A phenylalanine on one of the target's helices sits among side chains from both chains of an antibody Fv. The target is the PTS lactose/cellobiose transporter subunit IIA from Lactobacillales.

Target sequence: MEELETIIFDLIVHSGNARGSLFEALECAENKKYDEIDNLLNKAKEEMNIAHNIQTQLIQDNLAGKGEISLLLIHAQDQLMTVMSEQALIERLIKMQKQINENN

Starting antibody: VH: EVQLVQSGAEVKKPGESLKISCKGSGYKFGANLLGWVRQMPGKGLEWMGIIYPYESLTRYSPSFQGQVTISADKSITTAYLQWSSLKASDTAMYYCAREESVGGFEYWGQGTLVTVSS VL: DIVMTQTPLSSPVTLGQPASISCRSSQSLDSGYIPLYLSWLQQRPGQPPRLLIYDTSNRASGVPDRFSGSGAGTDFTLKISRVEAEDVGVYYCMQVSVSSSTFGGGTKVEIK

Predicted complex (target, then binder):
Amino acid sequence: MEELETIIFDLIVHSGNARGSLFEALECAENKKYDEIDNLLNKAKEEMNIAHNIQTQLIQDNLAGKGEISLLLIHAQDQLMTVMSEQALIERLIKMQKQINENN
Amino acid sequence: EVQLVQSGAEVKKPGESLKISCKGSGYKFGANLLGWVRQMPGKGLEWMGIIYPYESLTRYSPSFQGQVTISADKSITTAYLQWSSLKASDTAMYYCAREESVGGFEYWGQGTLVTVSS
Amino acid sequence: DIVMTQTPLSSPVTLGQPASISCRSSQSLDSGYIPLYLSWLQQRPGQPPRLLIYDTSNRASGVPDRFSGSGAGTDFTLKISRVEAEDVGVYYCMQVSVSSSTFGGGTKVEIK
Repeated sequence: MEELETIIFDLIVHSGNARGSLFEALECAENKKYDEIDNLLNKAKEEMNIAHNIQTQLIQDNLAGKGEISLLLIHAQDQLMTVMSEQALIERLIKMQKQINENN
Repeated sequence: EVQLVQSGAEVKKPGESLKISCKGSGYKFGANLLGWVRQMPGKGLEWMGIIYPYESLTRYSPSFQGQVTISADKSITTAYLQWSSLKASDTAMYYCAREESVGGFEYWGQGTLVTVSS
Repeated sequence: DIVMTQTPLSSPVTLGQPASISCRSSQSLDSGYIPLYLSWLQQRPGQPPRLLIYDTSNRASGVPDRFSGSGAGTDFTLKISRVEAEDVGVYYCMQVSVSSSTFGGGTKVEIK
């Protein structure tokens, strides 16, 4: 119970942190601040790895007959899935933005 | 630039309520995890709890659960620490702190001195 | 909660000499899938705390290289290679996670 709430909280915060770093990296590409992009993308990867490991544990607990379903848990899973999609898309958008910037 | 500006010093009597604030400013995106820290006169630092303002999610240190309320108004990037009934033992300096790097609270408010005496 | 125990409680040091502060956690910070981090803070007299070291050994922005952190598991160390007058203050270790954090009891560094 208390452990599950802590796990859900950590999932929300880590996936939220990853989202923040991803969009900041895209903004850096738009503003031609290229030297910050790799650090922000690496920070996002680190946060996403943590969130993914937490999700794996939640899935394993559910398969073992443990776990509760709550609106907060559903929100946390939805957020993680959308951030995973945004990560892939934002990496492509950064590449495209750089090409646009070079073609002036 | 990220800054945390806390509300001014307070002199209160036992039993009174109090709400102090921590206003953030800056241009960076990302999570805005914010914590509150107590420092009693001549003592060390004590972690009180945290808030993730985007979701209004809070977690309290066990020693402070039920003793204070942490809240935020994300529209003005402000976090709050609130007592419904102050005790003399609440006399302390209170800091807010914001995480920037994973595992690092890089930004600290200037502190709010709360004095509770008869 | 994870208990953080600092030693020594007070460290009087001659200017230019090294200082070493130890921090021990009640459980390993390296085991588990929820990350736990170790940070070091400095609090100069009359000032708010200041982040020195995060994630065991990473110096925060503007922190001189005479400060270094190390450790793993339950045992962590902050070293000041050559203590300067401006280093006077109280140093705290801090176990950090997104859901909860705890401080060590503090170590006062002072000039003899």

Every complex here is a computed model, and every binding outcome is a prediction, not a measurement. Numbering is sequential along each chain, with no antibody scheme. Each round modifies the best design so far, called the reference.

## Round 1

What follows from heavy-chain p.Leu57His and light-chain p.Tyr33Phe, when the leucine touches target Phe9 and Ile12, and the tyrosine target Ile7, Ile54 and Gln57?

The modelled interface deteriorates sharply. No reliable placement of the antibody emerges, so contacts cannot show which substitution is responsible.

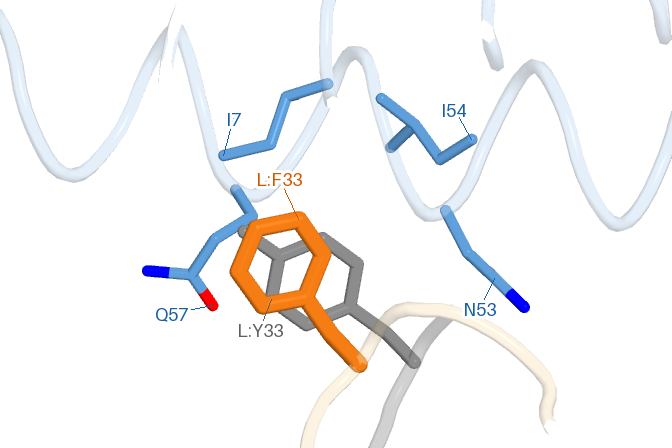
Light-chain p.Tyr33Phe, old side chain gray and new orange, with target Ile7, Asn53, Ile54 and Gln57 in blue. These views use one predicted model apiece and draw its polar contacts as dashes; only those that persist from model to model count as bonds in the text.

## Round 2

How does light-chain p.Tyr33Ile/p.Ser100Thr fare with heavy-chain p.Gly103Ile, replacing that same tyrosine and two residues without stable contacts?

The prediction is about level, and the reference stays. Ile33 keeps only target Gln57, suggesting that the ring's other contacts are dispensable here.

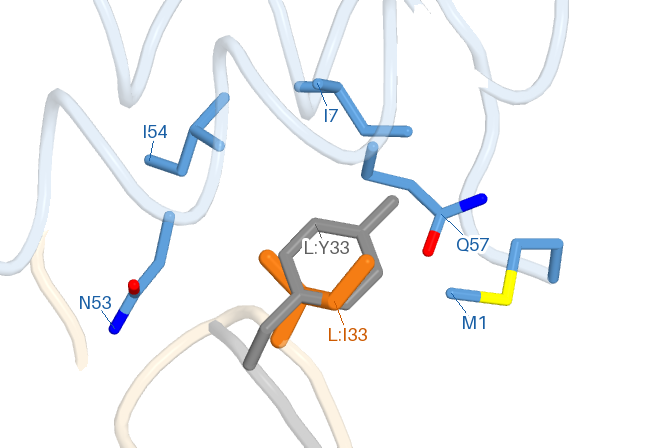
Light-chain p.Tyr33Ile with target Ile7, Ile54 and Gln57.

## Round 3

What does heavy-chain p.Phe29Tyr/p.Glu99Gln do, where Phe29 grazes target Gly20, Glu24 and Glu27, and Glu99 has no regular partner?

The design is predicted to bind more tightly and becomes the reference. Tyr29 settles against all three residues plus target Phe23. Heavy-chain Ala31 gains a backbone hydrogen bond to target Asn17, and heavy-chain Tyr52 reaches target Phe9. A hydroxyl-bearing ring may suit this partly aromatic, partly acidic patch, though Gln99 could help indirectly by removing a charge.

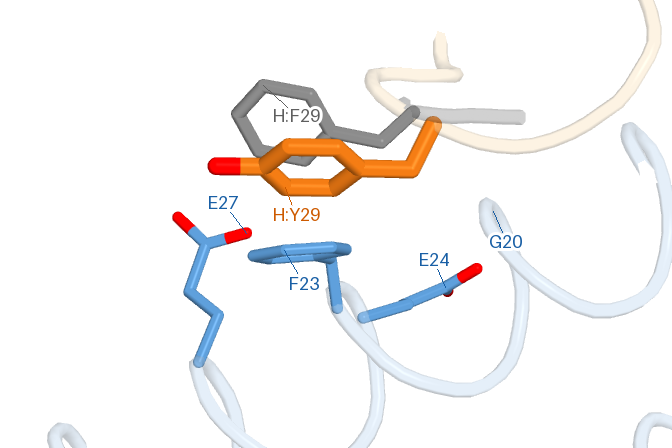
Heavy-chain p.Phe29Tyr with target Gly20, Phe23, Glu24 and Glu27.

## Round 4

What if heavy-chain p.Tyr29Thr/p.Gly30His replaces that tyrosine and a glycine that brushes target Gly16, Asn17 and Gly20?

Predicted binding hardly moves, so the reference stands. Thr29 loses the patch, His30 only skims the target, and the bond to target Asn17 disappears. The contacts do not explain why these losses are tolerated, which cautions against crediting Tyr29 alone for the earlier gain.

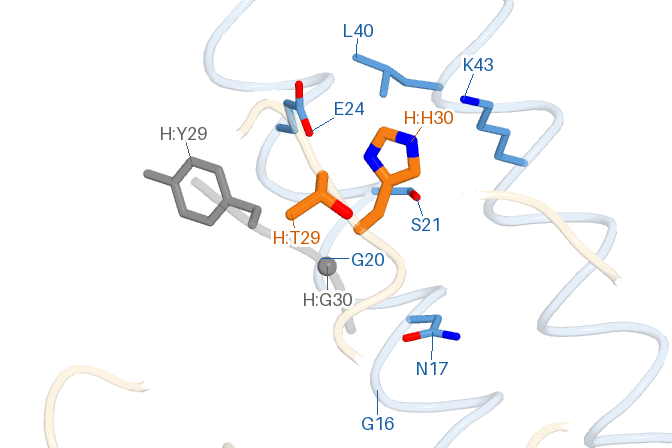
Heavy-chain p.Tyr29Thr/p.Gly30His with target Gly16, Asn17, Gly20 and Glu24.

## Round 5

Heavy-chain Tyr52 covers target Phe9, Ile12 and Val13, while light-chain Tyr33 now meets target Ile7 and Gln57. What comes of heavy-chain p.Tyr52Phe with light-chain p.Tyr33Leu?

The pair comes out behind in the prediction. Phe52 trades target Phe9 for Gly16, and Leu33 trades target Ile7 for Ile54. Heavy-chain Leu33 also leaves Phe9, and the Asn17 bond goes. These losses may outweigh new polar links to target Lys43 and Glu47.

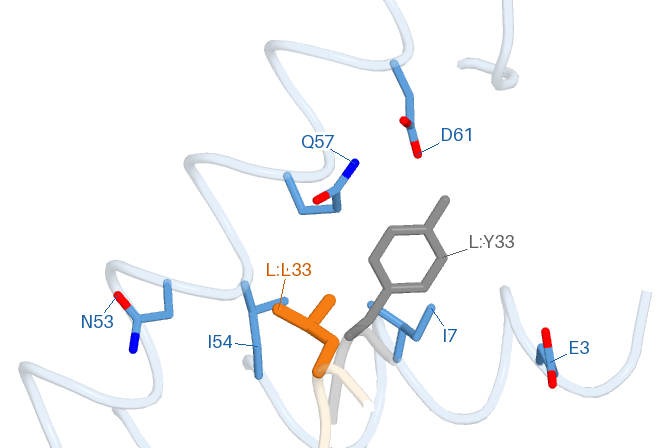
Light-chain p.Tyr33Leu with target Ile7, Ile54 and Gln57.

## Round 6

How do the loops take heavy-chain p.Ala31Pro/p.Val102Pro/p.Phe105Pro, where only Ala31 has a steady partner, target Asn17?

The design roughly ties in the prediction and is not kept. Pro31 still lies against Asn17 without the backbone hydrogen bond, and Pro102 grazes target Glu47. That bond appears to be optional.

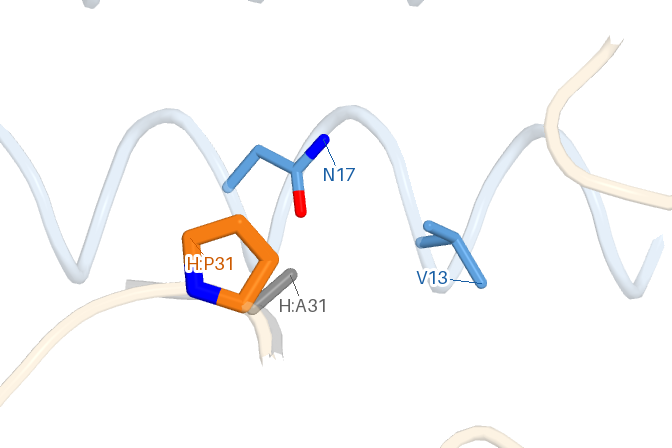
Heavy-chain p.Ala31Pro with target Val13 and Asn17.

## Round 7

Heavy-chain Gly30 skims the helix around target Asn17, while Arg59 on the same chain hydrogen-bonds to target Thr6 and leans on Phe9. What does p.Gly30Asn/p.Arg59Tyr bring?

The antibody is predicted to bind more weakly. Asn30 merely brushes target Gly20, and the Asn17 bond is lost. Tyr59 keeps the packing but not the Thr6 bond, perhaps because a rigid ring cannot position its polar tip as arginine does.

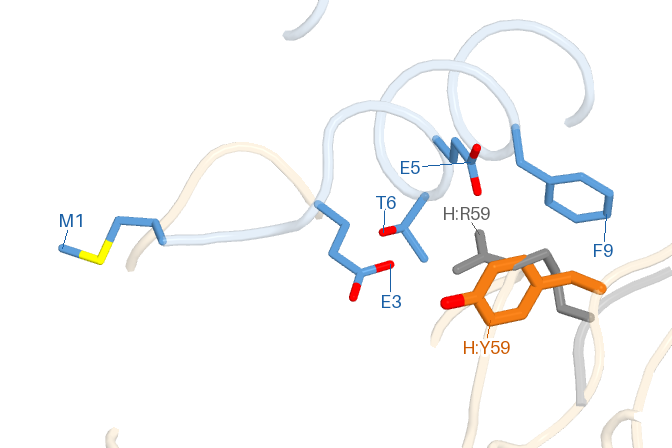
Heavy-chain p.Arg59Tyr with target Glu5, Thr6 and Phe9.

## Round 8

What about heavy-chain p.Ala31Gln with light-chain p.Ser99Met, where the alanine bonds to target Asn17, and the serine touches target Phe9 and hydrogen-bonds to Asp10?

The modelled interface deteriorates. Gln31 scarcely reaches Asn17, and Met99 keeps Phe9 but has no hydroxyl for Asp10. Heavy-chain Leu33 loses Phe9 and heavy-chain Arg59 loses target Thr6, suggesting that added bulk disturbs the neighbouring fit.

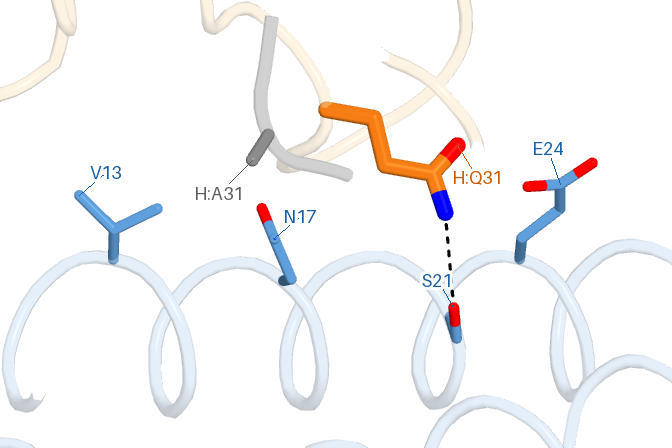
Heavy-chain p.Ala31Gln with target Val13, Asn17, Ser21 and Glu24.

## Round 9

What happens with heavy-chain p.Leu34Ile/p.Pro53Ile/p.Tyr54Glu, at three positions lacking consistent target contact?

The modelled interface improves, making this the reference. The new residues make no lasting contact either, but heavy-chain Ser101 gains a hydrogen bond to target Glu47, while light-chain Ile34 leaves target Ile7. Altered loop shape is a possible cause, and no single substitution can take the credit.

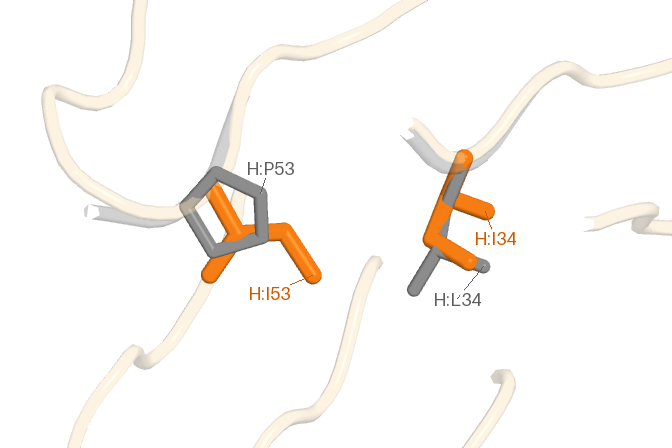
Heavy-chain p.Leu34Ile/p.Pro53Ile, with no target residue near enough to draw.

## Round 10

Heavy-chain Ile50 and Leu57 both rest on target Phe9, and the leucine also on Ile12. Where does p.Ile50Trp/p.Leu57Met land?

It comes out far behind in the prediction. Met57 keeps both partners and adds target Leu72, but Trp50 hardly meets Phe9, and the Glu47 bond vanishes. The indole may be too large for this space.

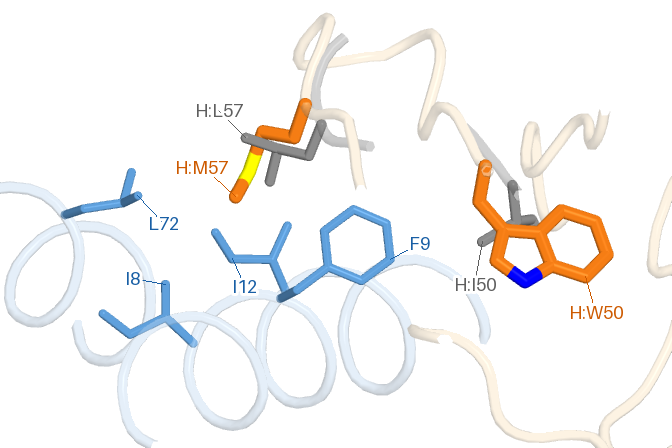
Heavy-chain p.Ile50Trp/p.Leu57Met with target Ile8, Phe9, Ile12 and Leu72.

## Round 11

In the heavy chain, Tyr29 covers the patch around target Phe23, Thr58 grazes target Phe9, and Arg59 now also forms a salt bridge with target Glu5. What results from p.Tyr29Asn/p.Thr58Phe/p.Arg59Glu?

Weaker binding is predicted. Asn29 hydrogen-bonds to target Glu24 but loses Phe23 and Glu27, and Phe58 adds no firm contact. Glu59 retains the Thr6 bond but loses the salt bridge, and its negative charge plausibly repels Glu5.

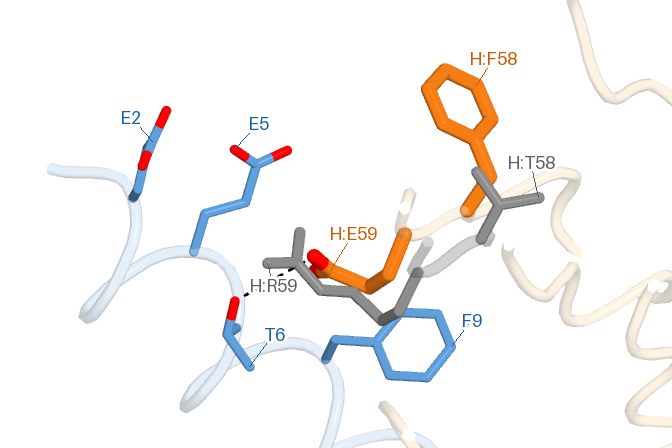
Heavy-chain p.Thr58Phe/p.Arg59Glu with target Glu2, Glu5, Thr6 and Phe9.

## Round 12

Heavy-chain Glu55 hydrogen-bonds to target His75, heavy-chain Leu57 meets target Phe9 and Ile12, and light-chain Ile34 brushes target Asp10 and Ile54. How does heavy-chain p.Glu55Leu/p.Leu57Trp do with light-chain p.Ile34Leu?

The modelled interface deteriorates. Trp57 bonds to target Glu5 and reaches Ile8 and Leu72 but leaves Ile12, while Leu34 packs more broadly. Leu55 shifts to Ile12, so the added packing may not repay the lost His75 bond.

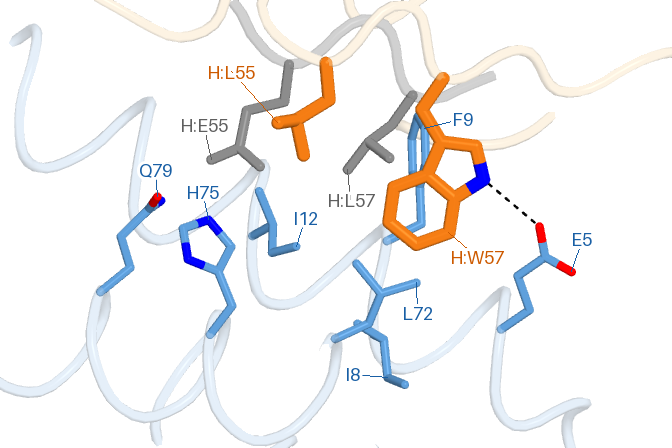
Heavy-chain p.Glu55Leu/p.Leu57Trp with target Glu5, Phe9, Ile12, Leu72 and His75.

## Round 13

What is the effect of heavy-chain p.Lys28Gly/p.Tyr29Val/p.Arg59Leu, given that Lys28 pairs with target Glu27, Tyr29 packs beside it, and Arg59 holds target Glu5 and Thr6?

This design is predicted to bind more weakly. Gly28 loses contact, Val29 just grazes target Gly20, and Leu59 packs without polar bonds. Losing both salt bridges to this acidic surface is a likely cost.

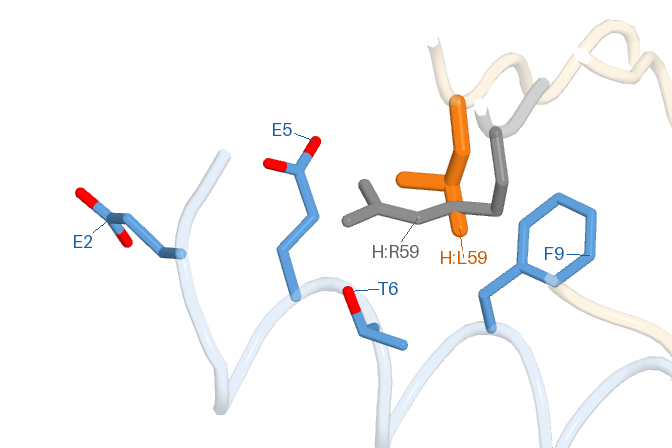
Heavy-chain p.Arg59Leu with target Glu2, Glu5, Thr6 and Phe9.

## Round 14

And heavy-chain p.Arg59Tyr/p.Ser101Asn, replacing the arginine on target Glu5, Thr6 and Phe9 and the serine bonded to target Glu47?

Predicted binding is much weaker. Tyr59 touches only Thr6, and Asn101 merely skims target Lys43. The drop exceeds that of round 7, possibly because the Glu5 and Glu47 links are now lost too.

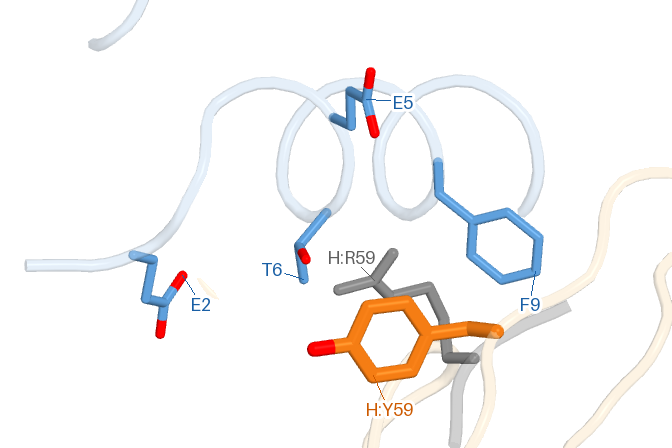
Heavy-chain p.Arg59Tyr with target Glu2, Glu5, Thr6 and Phe9.

## Round 15

Heavy-chain Glu55 holds target His75, heavy-chain Leu57 touches target Phe9 and Ile12, and light-chain Val98 lies on target Asp10, Val13 and His14. What does heavy-chain p.Glu55Asp/p.Leu57Asn with light-chain p.Val98Pro yield?

The modelled interface deteriorates greatly, although Pro98 keeps valine's partners and adds Phe9. Asp55 loses His75, and Asn57 loses Ile12. Aspartate is probably too short, and asparagine too polar for this hydrophobic spot.

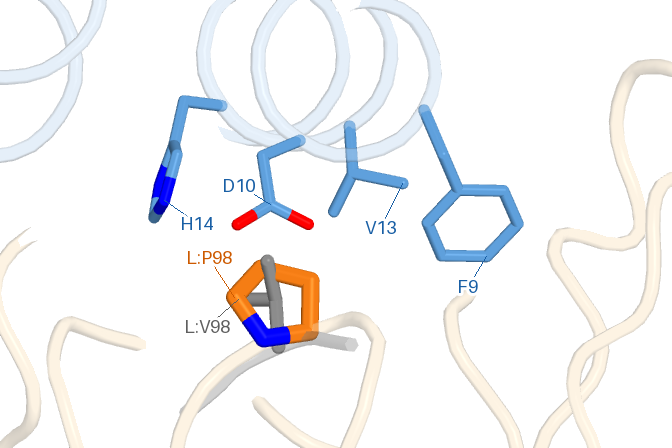
Light-chain p.Val98Pro with target Phe9, Asp10, Val13 and His14.

## Round 16

How does heavy-chain p.Ala31Gln/p.Leu57Phe/p.Ser101Asn compare, with Ala31 now just brushing target Asn17, Leu57 on target Phe9 and Ile12, and Ser101 bonded to target Glu47?

It comes out behind in the prediction. Gln31 settles on Asn17 and Phe57 adds target Leu72, but Asn101 meets Glu47 without a hydrogen bond. That loss, or a poorer fit of the ring, may be responsible.

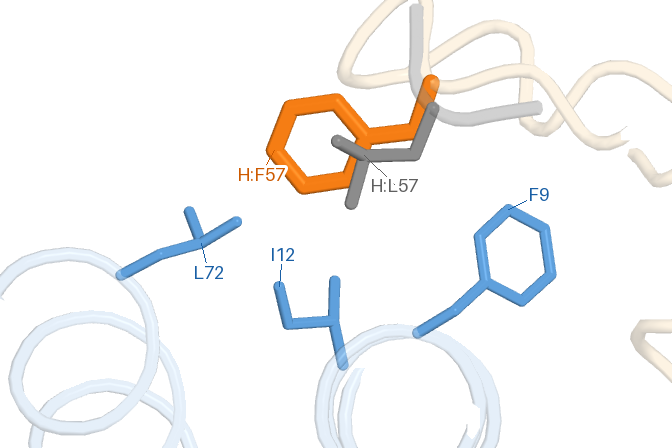
Heavy-chain p.Leu57Phe with target Phe9, Ile12 and Leu72.

## The resulting design

The best design is that of round 9, carrying heavy-chain p.Phe29Tyr/p.Leu34Ile/p.Pro53Ile/p.Tyr54Glu/p.Glu99Gln and an unchanged light chain. It comes out far ahead of the start in the prediction, with moderate confidence in the modelled interface.

Its sequence: VH: EVQLVQSGAEVKKPGESLKISCKGSGYKYGANLIGWVRQMPGKGLEWMGIIYIEESLTRYSPSFQGQVTISADKSITTAYLQWSSLKASDTAMYYCARQESVGGFEYWGQGTLVTVSS VL: DIVMTQTPLSSPVTLGQPASISCRSSQSLDSGYIPLYLSWLQQRPGQPPRLLIYDTSNRASGVPDRFSGSGAGTDFTLKISRVEAEDVGVYYCMQVSVSSSTFGGGTKVEIK

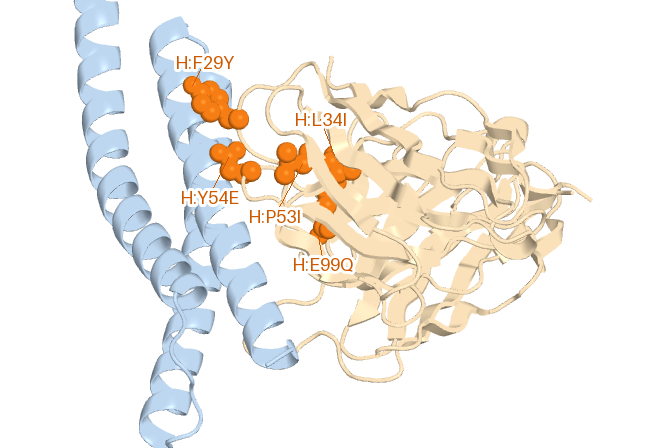
The whole final complex, target pale blue and antibody pale orange, with side chains that differ from the start as orange spheres.

What does this target want from a binder? The predictions favor a hydrophobic collar around target Phe9, Ile12 and Val13, built from aliphatic heavy-chain Leu33, Ile50 and Leu57, aromatic heavy-chain Tyr52, and light-chain Val98.

Around it they favor polar partners of suitable reach: basic heavy-chain Lys28 and Arg59 for target Glu27 and Glu5, heavy-chain Glu55 for target His75, and small hydroxyls at heavy-chain Ser101 and light-chain Ser99 for target Glu47 and Asp10. Heavy-chain Tyr29 and light-chain Tyr33 cover the edges, though each is replaceable in at least one combination.

Because substitutions always come in groups, individual blame is uncertain. Still, the predictions argue against replacing heavy-chain Leu57 or Arg59, crowding target Phe9 with larger side chains, or trading side-chain hydrogen bonds and salt bridges for extra packing.